# Nanobody variants against a Streptosporangiales MarR family regulator

The target was a DNA-binding MarR family transcriptional regulator from Streptosporangiales.

Target sequence: MEKAWLEPDEQDVWRGFLRMNAWIYDELEHDLRTRDGLSLIEYGILAHLSEAPGQRMRMRNLAETVIVSKSRLSHQIARLERDGNVRRENCEDDRRGFWAILTDKGAETLGRAAPGHATRVRSLMFDRLSREQVDQLRKIVDTLGGDHPDQGVRRGGRGGGREARGDRTTPD

Starting nanobody, numbered sequentially: EVQLVESGGGLVQAGGSLRLSCAASGSTISSKLVGWYRQAPGKQRVVVASIIGESTTYYSNSVKGRFTISRDNAKNTVYLQMNSLKPEDTAVYYCWLMKSPYNIYWGQGTQVTVSS

Modelled complex:
């Protein structure tokens, strides 16, 4: 039998997921813009750079980590660079590659924004969930997000060996 | 559990110096954003100085040139050397640690009072 349909409860979950994701994104975006002058994507870029070795990442890896196109990432980085939060440098061993590097000001910007943002994430989501629901959500996120580069950040034993295969073409 | 314990606050005359210490337990500080905020009476808590990695430091304009942040990774401790203190520096000083961008911890605060 060909199955082209979602079950009714699956439809409810899917539509609820889309609405919840949009609502959480809008709330966090509004708060960051109002308090800190940052978009949610810009906060995410600064956060990832702060955790990367040397507080820098190759632009390609950063684009994969924040799950945006390279052109979209370039626009976001250009805005962060104008504000002094990030700078770019050419890679020595890849003349077309660039490092995105967290600056002193960028670290300050992140440090100023992080407490309020973390508090808001907690209040919007985790304060409303039981510990069991958080554990279940972790399993769901791991199952659905297992193919993305940031998977290695959650679990060290996964290793890059699996990632080395797979030419995936994801035009989304 | 992450704990931050501040020490070194007190009363000092303008022009004087103090050195604040913040001992961390439950997390290392060596690669993380860590530093000092202060809260003056009736004001919001604002950044004073921070450090991440080996050499990335930030100072607010009001303390630049007078305050120095440093750390001792072996003692898991961050310091704030405060020189040329002014009455405007009177505040409760809080150590803080960003263990991750979503895990932020604060110390209990230590009072610094600068008399004119």
């Amino acid at each position: 039998m060909e199955k082209a349909w979602l079950e009714p409860d699956e439809q409810d979950v899917w539509r609820g997921f889309l609405r919840m994701n949009a609502w959480i994104y809008d709330e966090l975006e509004h708060d960051l813009r109002t308090r800190d002058g940052l978009s949610l994507i810009e906060y995410g870029i600064l956060a990832h750079l702060s955790e990367a070795p040397g507080q820098r990442m190759r632009m390609r890896n950063l684009a994969e980590t924040v799950i945006v196109s390279k052109s979209r990432l370039s626009h976001q980085i250009a805005r962060l660079e104008r504000d002094g939060n990030v700078r770019r440098e050419n890679c020595e061993d890849d003349r077309r590659g660039f490092w995105a590097i967290l600056t002193d000001k960028g670290a300050e910007t992140l440090g100023r924004a992080a407490p309020g943002h973390a508090t808001r994430v907690r209040s919007l989501m985790f304060d409303r969930l039981s510990r069991e629901q958080v554990d279940q959500l972790r399993k769901i996120v791991d199952t659905l997000g297992g193919d993305h580069p940031d998977q290695g950040v959650r679990r060290g034993g996964r290793g890059g060996g699996r990632e080395a295969r797979g030419d995936r073409t994801t035009p989304d | 559990e992450v704990q931050l314990v501040e020490s070194g606050g007190g009363l000092v005359q303008a022009g004087g110096s103090l050195r604040l210490s913040c001992a961390a337990s439950g997390s290392t500080i060596s690669s993380k954003l860590v530093g000092w905020y202060r809260q003056a009476p009736g004001k919001q808590r604002v950044v004073v100085a921070s450090i991440i990695g080996e050499s990335t430091t930030y100072y607010s304009n009001s303390v630049k040139g007078r305050f120095t942040i440093s750390r001792d990774n072996a003692k898991n401790t961050v310091y704030l050397q405060m020189n040329s203190l002014k009455p405007e520096d009177t505040a409760v000083y809080y150590c803080w640690l960003m263990k991750s961008p979503y895990n932020i911890y604060w110390g209990q605060g230590t009072q610094v009072t600068v008399s004119s």

All structures and binding effects reported here were predicted, and none was measured.

## 1. L33W/Y58F

The starting nanobody served as the first template. Its L33 (CDR1) grazed target A107 and G111, and Y58 (CDR2) lay against target E108. This variant was predicted to bind more weakly than the template. No reliable pose emerged, and either the bulky indole or the lost hydroxyl could have been responsible.

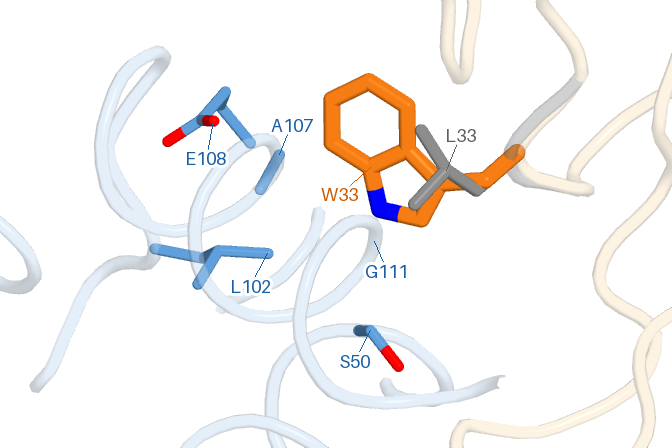
L33W overlaid on the template pose near target A107 and G111, with the old side chain gray, the new one orange and target residues blue. The close-ups each come from a single predicted structure, whose polar contacts are dashed; the text follows the consensus of the predictions, so the two can differ.

## 2. Y102K/I104K

In CDR3, Y102 contacted target H117 and V121, and I104 contacted target A114 and P115. After these changes, the binder was expected to bind far more loosely. Its placement was uncertain, possibly because charged lysines suited this largely nonpolar surface poorly.

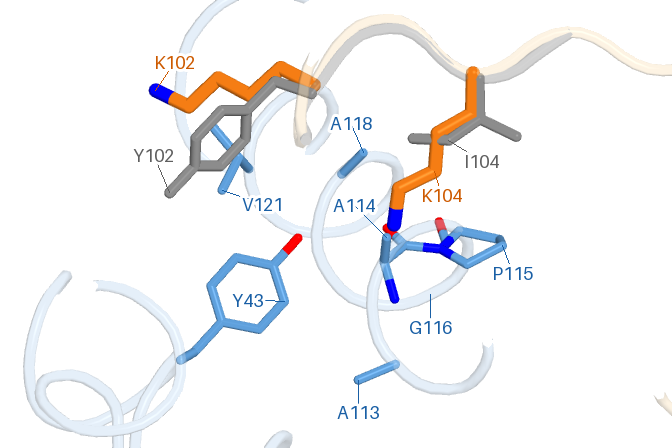
Y102K/I104K overlaid on the template pose near target A114, P115 and V121.

## 3. I104F

This change again replaced the isoleucine resting on target A114 and P115. With it included, predicted binding tracked the template closely. F104 kept both contacts, suggesting room for a larger hydrophobic group, but was not retained here.

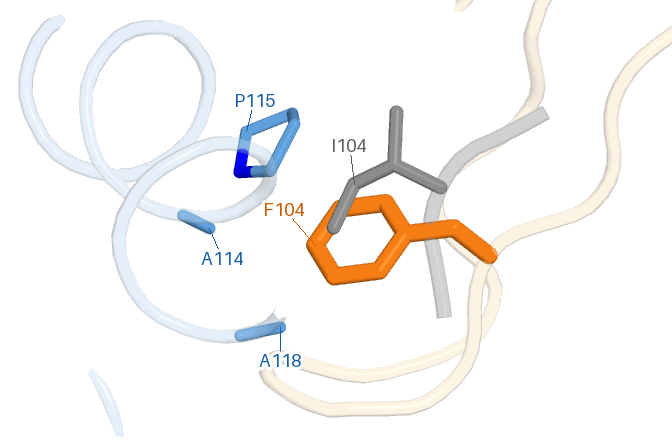
I104F with target A114, P115 and A118.

## 4. I52F/I104F

I104F was paired with a change at I52 (CDR2), which touched target S50 and Q55. This variant was predicted to bind more strongly and became the template.

Both rings kept the earlier contacts, while F52 added target A107 and F104 added target A118. In a shifted pose, binder K32 formed a salt bridge with target E51, and binder L33 and V47 settled against target G111 and P115, respectively. Binder P101 lost its backbone hydrogen bond to target Y43, and Y102 left target H117. Because I104F alone was neutral, the gain probably came from F52 or from the two rings together.

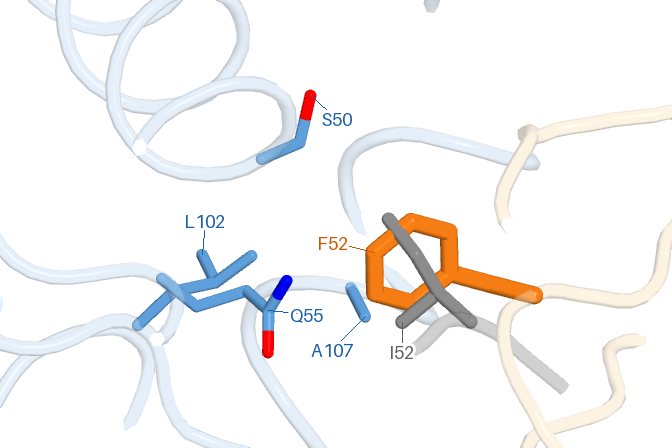
I52F with target S50, Q55, L102 and A107.

## 5. S50G/Y102N

Binder S50 (CDR2) sat against target G111, and Y102 now met target H48. After these changes, predicted binding was much looser. The model gave no dependable pose. Both side chains shrank, which may have removed useful packing.

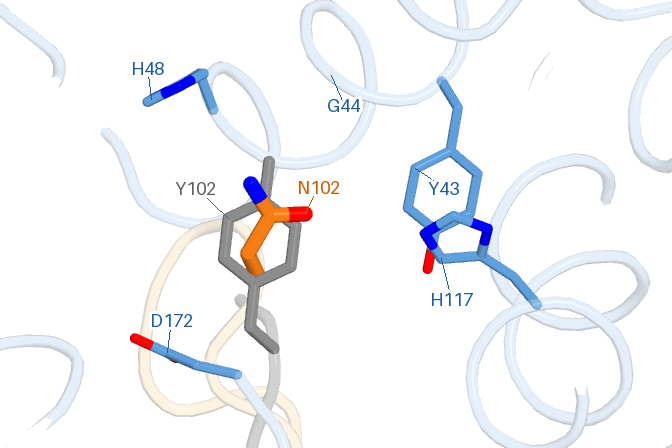
Y102N with target Y43, G44 and H48.

## 6. L33F/Y102S

Binder L33 lay against target L110 and G111, and Y102 against target H48. With both replaced, the variant was expected to fall far short of the template. Its position was unresolved. A ring at 33 may have crowded the target helix, although the effect of Y102S could not be separated.

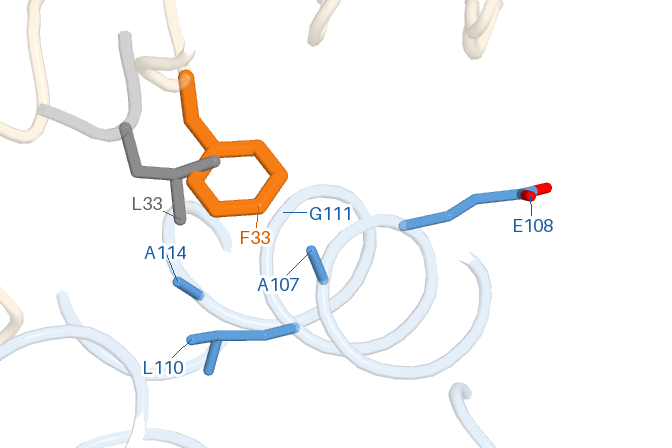
L33F with target A107, L110 and G111.

## 7. F104V

Binder F104 covered target A114, P115 and A118. The valine variant was predicted to bind far more weakly and lacked a credible pose. Valine was probably too short to span a patch that both isoleucine and phenylalanine had reached.

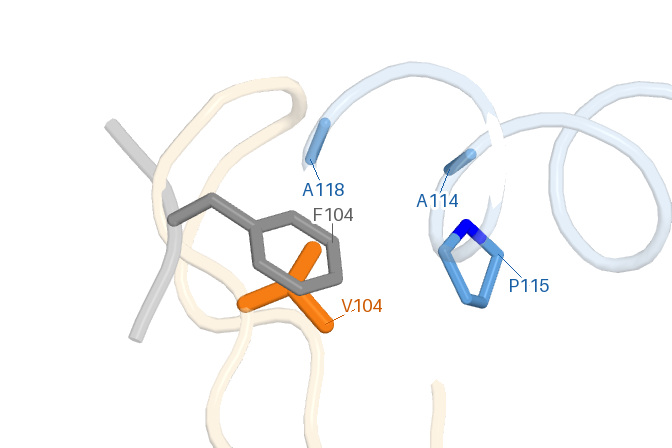
F104V with target A114, P115 and A118.

## 8. S100F/Y102T

In CDR3, S100 touched target E51 and Y102 touched target H48. After these changes, the binder was expected to hold much more loosely. No clear pose was obtained. A large nonpolar ring may have fitted badly beside the glutamate, but the two changes were not separated.

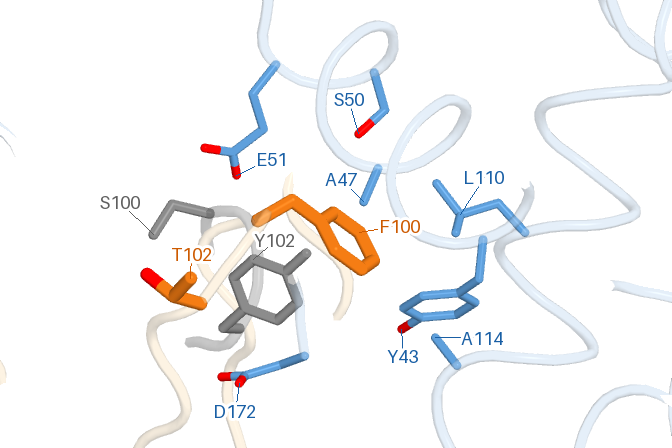
S100F/Y102T with target Y43, A47 and E51.

## 9. S50N/S100I

Binder S50 and S100 contacted target G111 and E51, respectively. With both replaced, the variant fell well below the template in predicted binding. It could not be placed with confidence, perhaps because one or both sites lacked room for a larger residue.

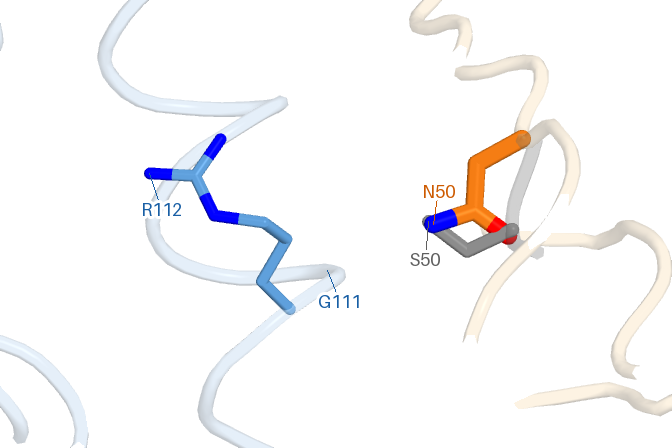
S50N with target G111 and R112.

## 10. F52R

Binder F52 rested on target S50, Q55 and A107. This variant was predicted to bind far more weakly, and its pose was uncertain. A flexible, charged arginine probably could not reproduce the hydrophobic packing of phenylalanine or isoleucine.

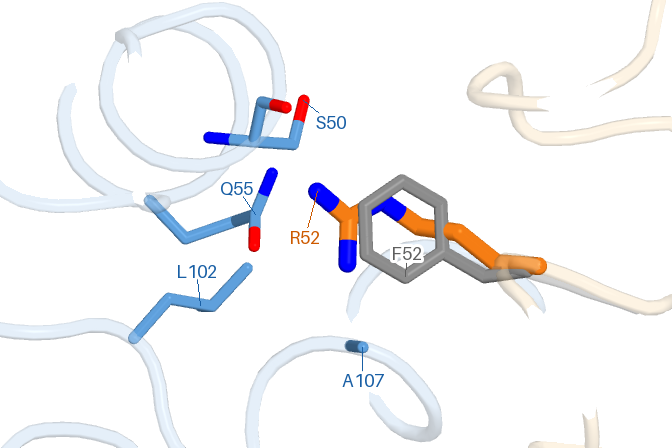
F52R overlaid on the template pose near target S50, Q55 and A107.

## 11. L33Y/S100D

Binder L33 contacted target L110 and G111, and S100 contacted target E51. After these changes, modelled binding was much looser, with no dependable pose. Crowding by the tyrosine and repulsion between the aspartate and target E51 were both plausible causes.

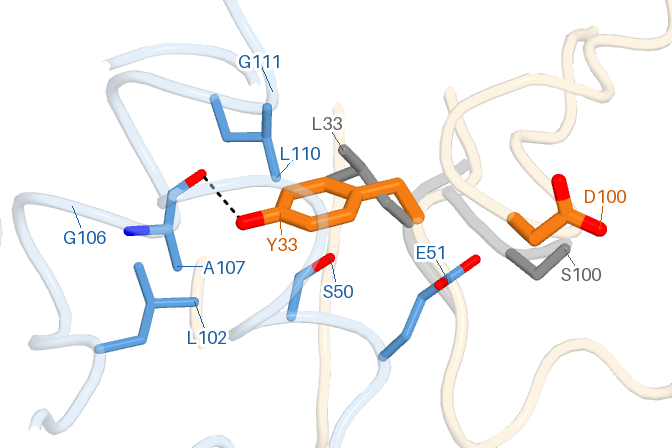
L33Y/S100D with target E51, L110 and G111.

## 12. T56H/Y102Q

T56 (CDR2) lay against target D104, A107 and E108, and Y102 against target H48. With these changes included, the variant was expected to underperform the template by a wide margin. No reliable pose emerged. Histidine may have been too large for position 56, though Y102Q could also have contributed.

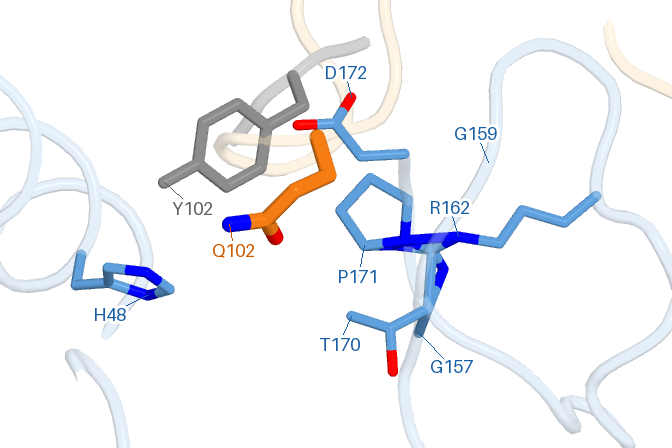
Y102Q with target H48, P171 and D172.

## 13. L33V

This change shortened the leucine touching target L110 and G111. The variant was predicted to bind more weakly than the template.

V33 met target E108 and G111 but no longer L110, and the pose shifted. Binder S50 gained a hydrogen bond to target E108, and F52 reached target D104 and E108. However, the salt bridge from binder K32 to target E51 disappeared, as did the contacts of binder V47 and S50 with target P115 and G111. Leucine's reach probably helped maintain the more favorable orientation.

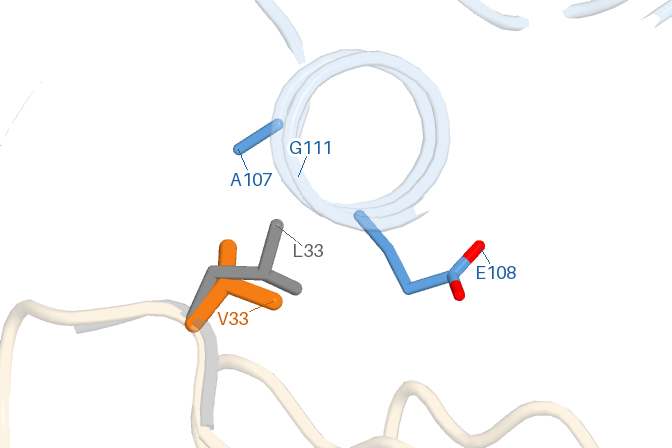
L33V with target A107, E108 and G111, with the template overlaid on the new pose.

## 14. T56V

Binder T56 contacted target D104, A107 and E108. After this change, the binder was expected to bind more tightly, and it became the template. V56 touched the same residues, so the contacts did not explain the gain. Replacing a hydroxyl with a methyl may have lowered the cost of burial while preserving shape.

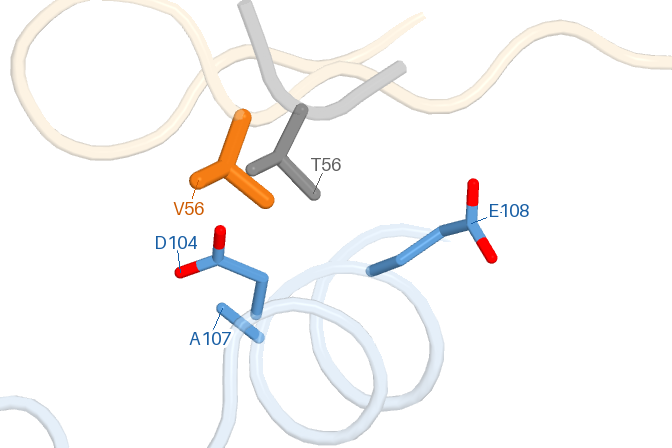
T56V with target D104, A107 and E108.

## 15. M98F/P101T

In CDR3, M98 touched target A47, and P101 touched target A47, H48 and E51. With both replaced, the variant was predicted to underperform the template.

The pose shifted, F98 added target A114, and binder W96 met target G111. T101 formed a hydrogen bond to target E51 but gave up proline's packing. That loss, or a more flexible loop, may have outweighed the additions.

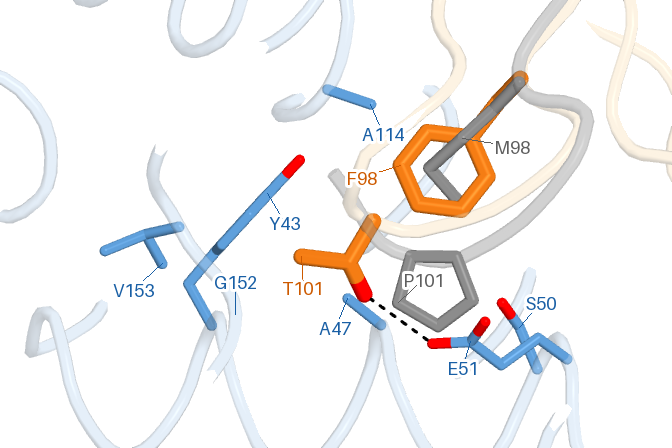
M98F/P101T with target A47, E51 and A114.

## 16. Y102E/Y105I

Binder Y102 contacted target Y43 and H48, whereas Y105 (CDR3) had no consistent partner. This variant was predicted to bind about as strongly as the template, which was kept. E102 formed a hydrogen bond to target H48, and I105 also lacked a steady contact. The new bond may have offset the lost packing, suggesting that a ring at 102 was not essential.

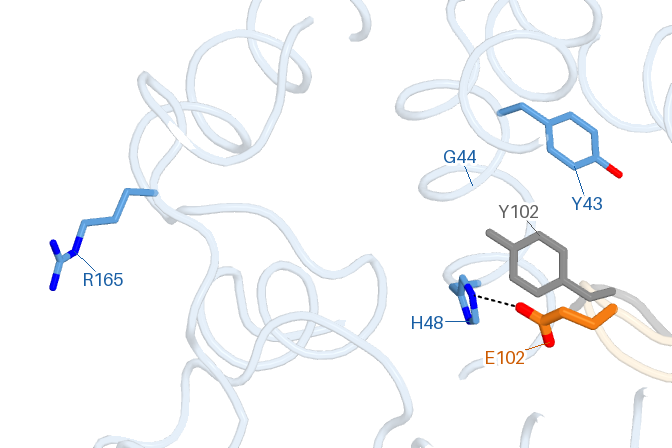
Y102E with target Y43, G44 and H48.

## 17. P101R/N103H

Binder P101 rested on target A47, H48 and E51, while N103 (CDR3) made no lasting contact. After these changes, the binder was expected to bind more tightly, and it became the template.

R101 lay along target G44, A47 and H48, with a hydrogen bond to H48 and a backbone hydrogen bond to target E51. H103 only brushed target T169, and binder V56 lost target A107 as the pose shifted. Arginine's combination of packing and hydrogen bonding was a plausible cause, but neither change was tested alone.

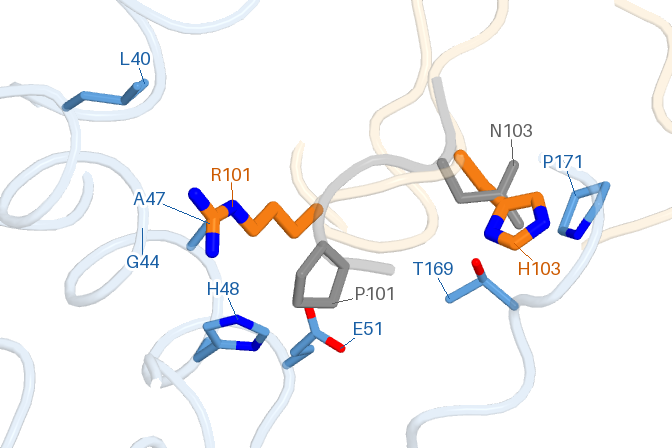
P101R/N103H with target G44, A47, H48, E51 and T169.

## 18. T57N/H103Q

T57 (CDR2) and H103 only grazed target E108 and T169, respectively. With these changes included, predicted binding fell far below that of the template. The pose shifted, N57 still skimmed target E108, and Q103 had no steady partner. These marginal contacts did not explain so large a loss.

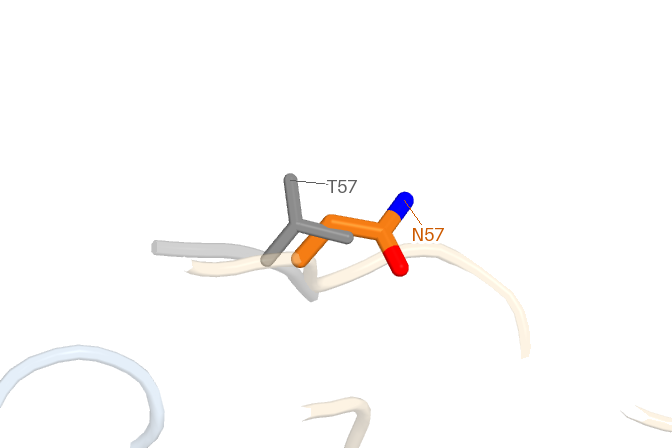
T57N, with no target residue close enough to be drawn.

## Final design

The best design was variant 17, which carried I52F/T56V/P101R/N103H/I104F. It had a confidently modelled interface and was predicted to bind far more strongly than the starting nanobody.

Final sequence: EVQLVESGGGLVQAGGSLRLSCAASGSTISSKLVGWYRQAPGKQRVVVASIFGESVTYYSNSVKGRFTISRDNAKNTVYLQMNSLKPEDTAVYYCWLMKSRYHFYWGQGTQVTVSS

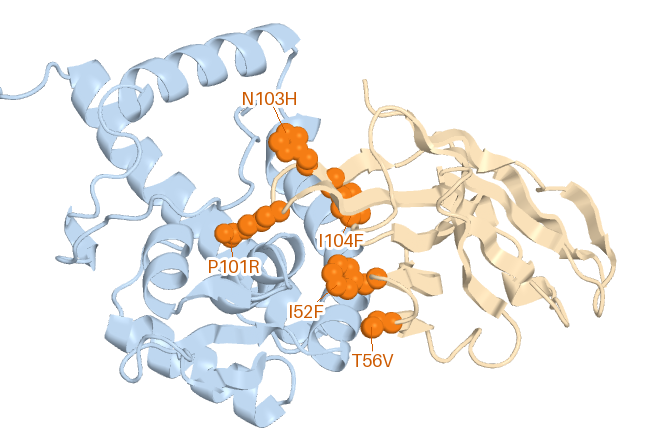
The final complex, with the target pale blue, the binder pale orange and side chains differing from the start as orange spheres.

The predictions favored hydrophobic coverage of the target helix spanning D104 to R122. Binder F104 covered target A114, P115 and A118, L33 met target L110 and G111, and compact V56 met target D104. F52 linked this helix, at A107, to target S50 and Q55. Unchanged binder residues completed the surface: Y37, V47 and W96 at target P115, Y58 at target E108 and R112, M98 at target A47 and L110, and W106 at target R122. Along target G44 to E51, the preferred design placed a long, hydrogen-bonding arginine at binder position 101, together with H103.

The clearest changes to avoid were valine at binder position 33 or 104 and arginine at 52. Evidence from paired changes, and therefore less certain, also argued against rings at 33, histidine at 56, lysine at 104, replacing the small serines at 50 and 100, and the combinations M98F/P101T and T57N/H103Q.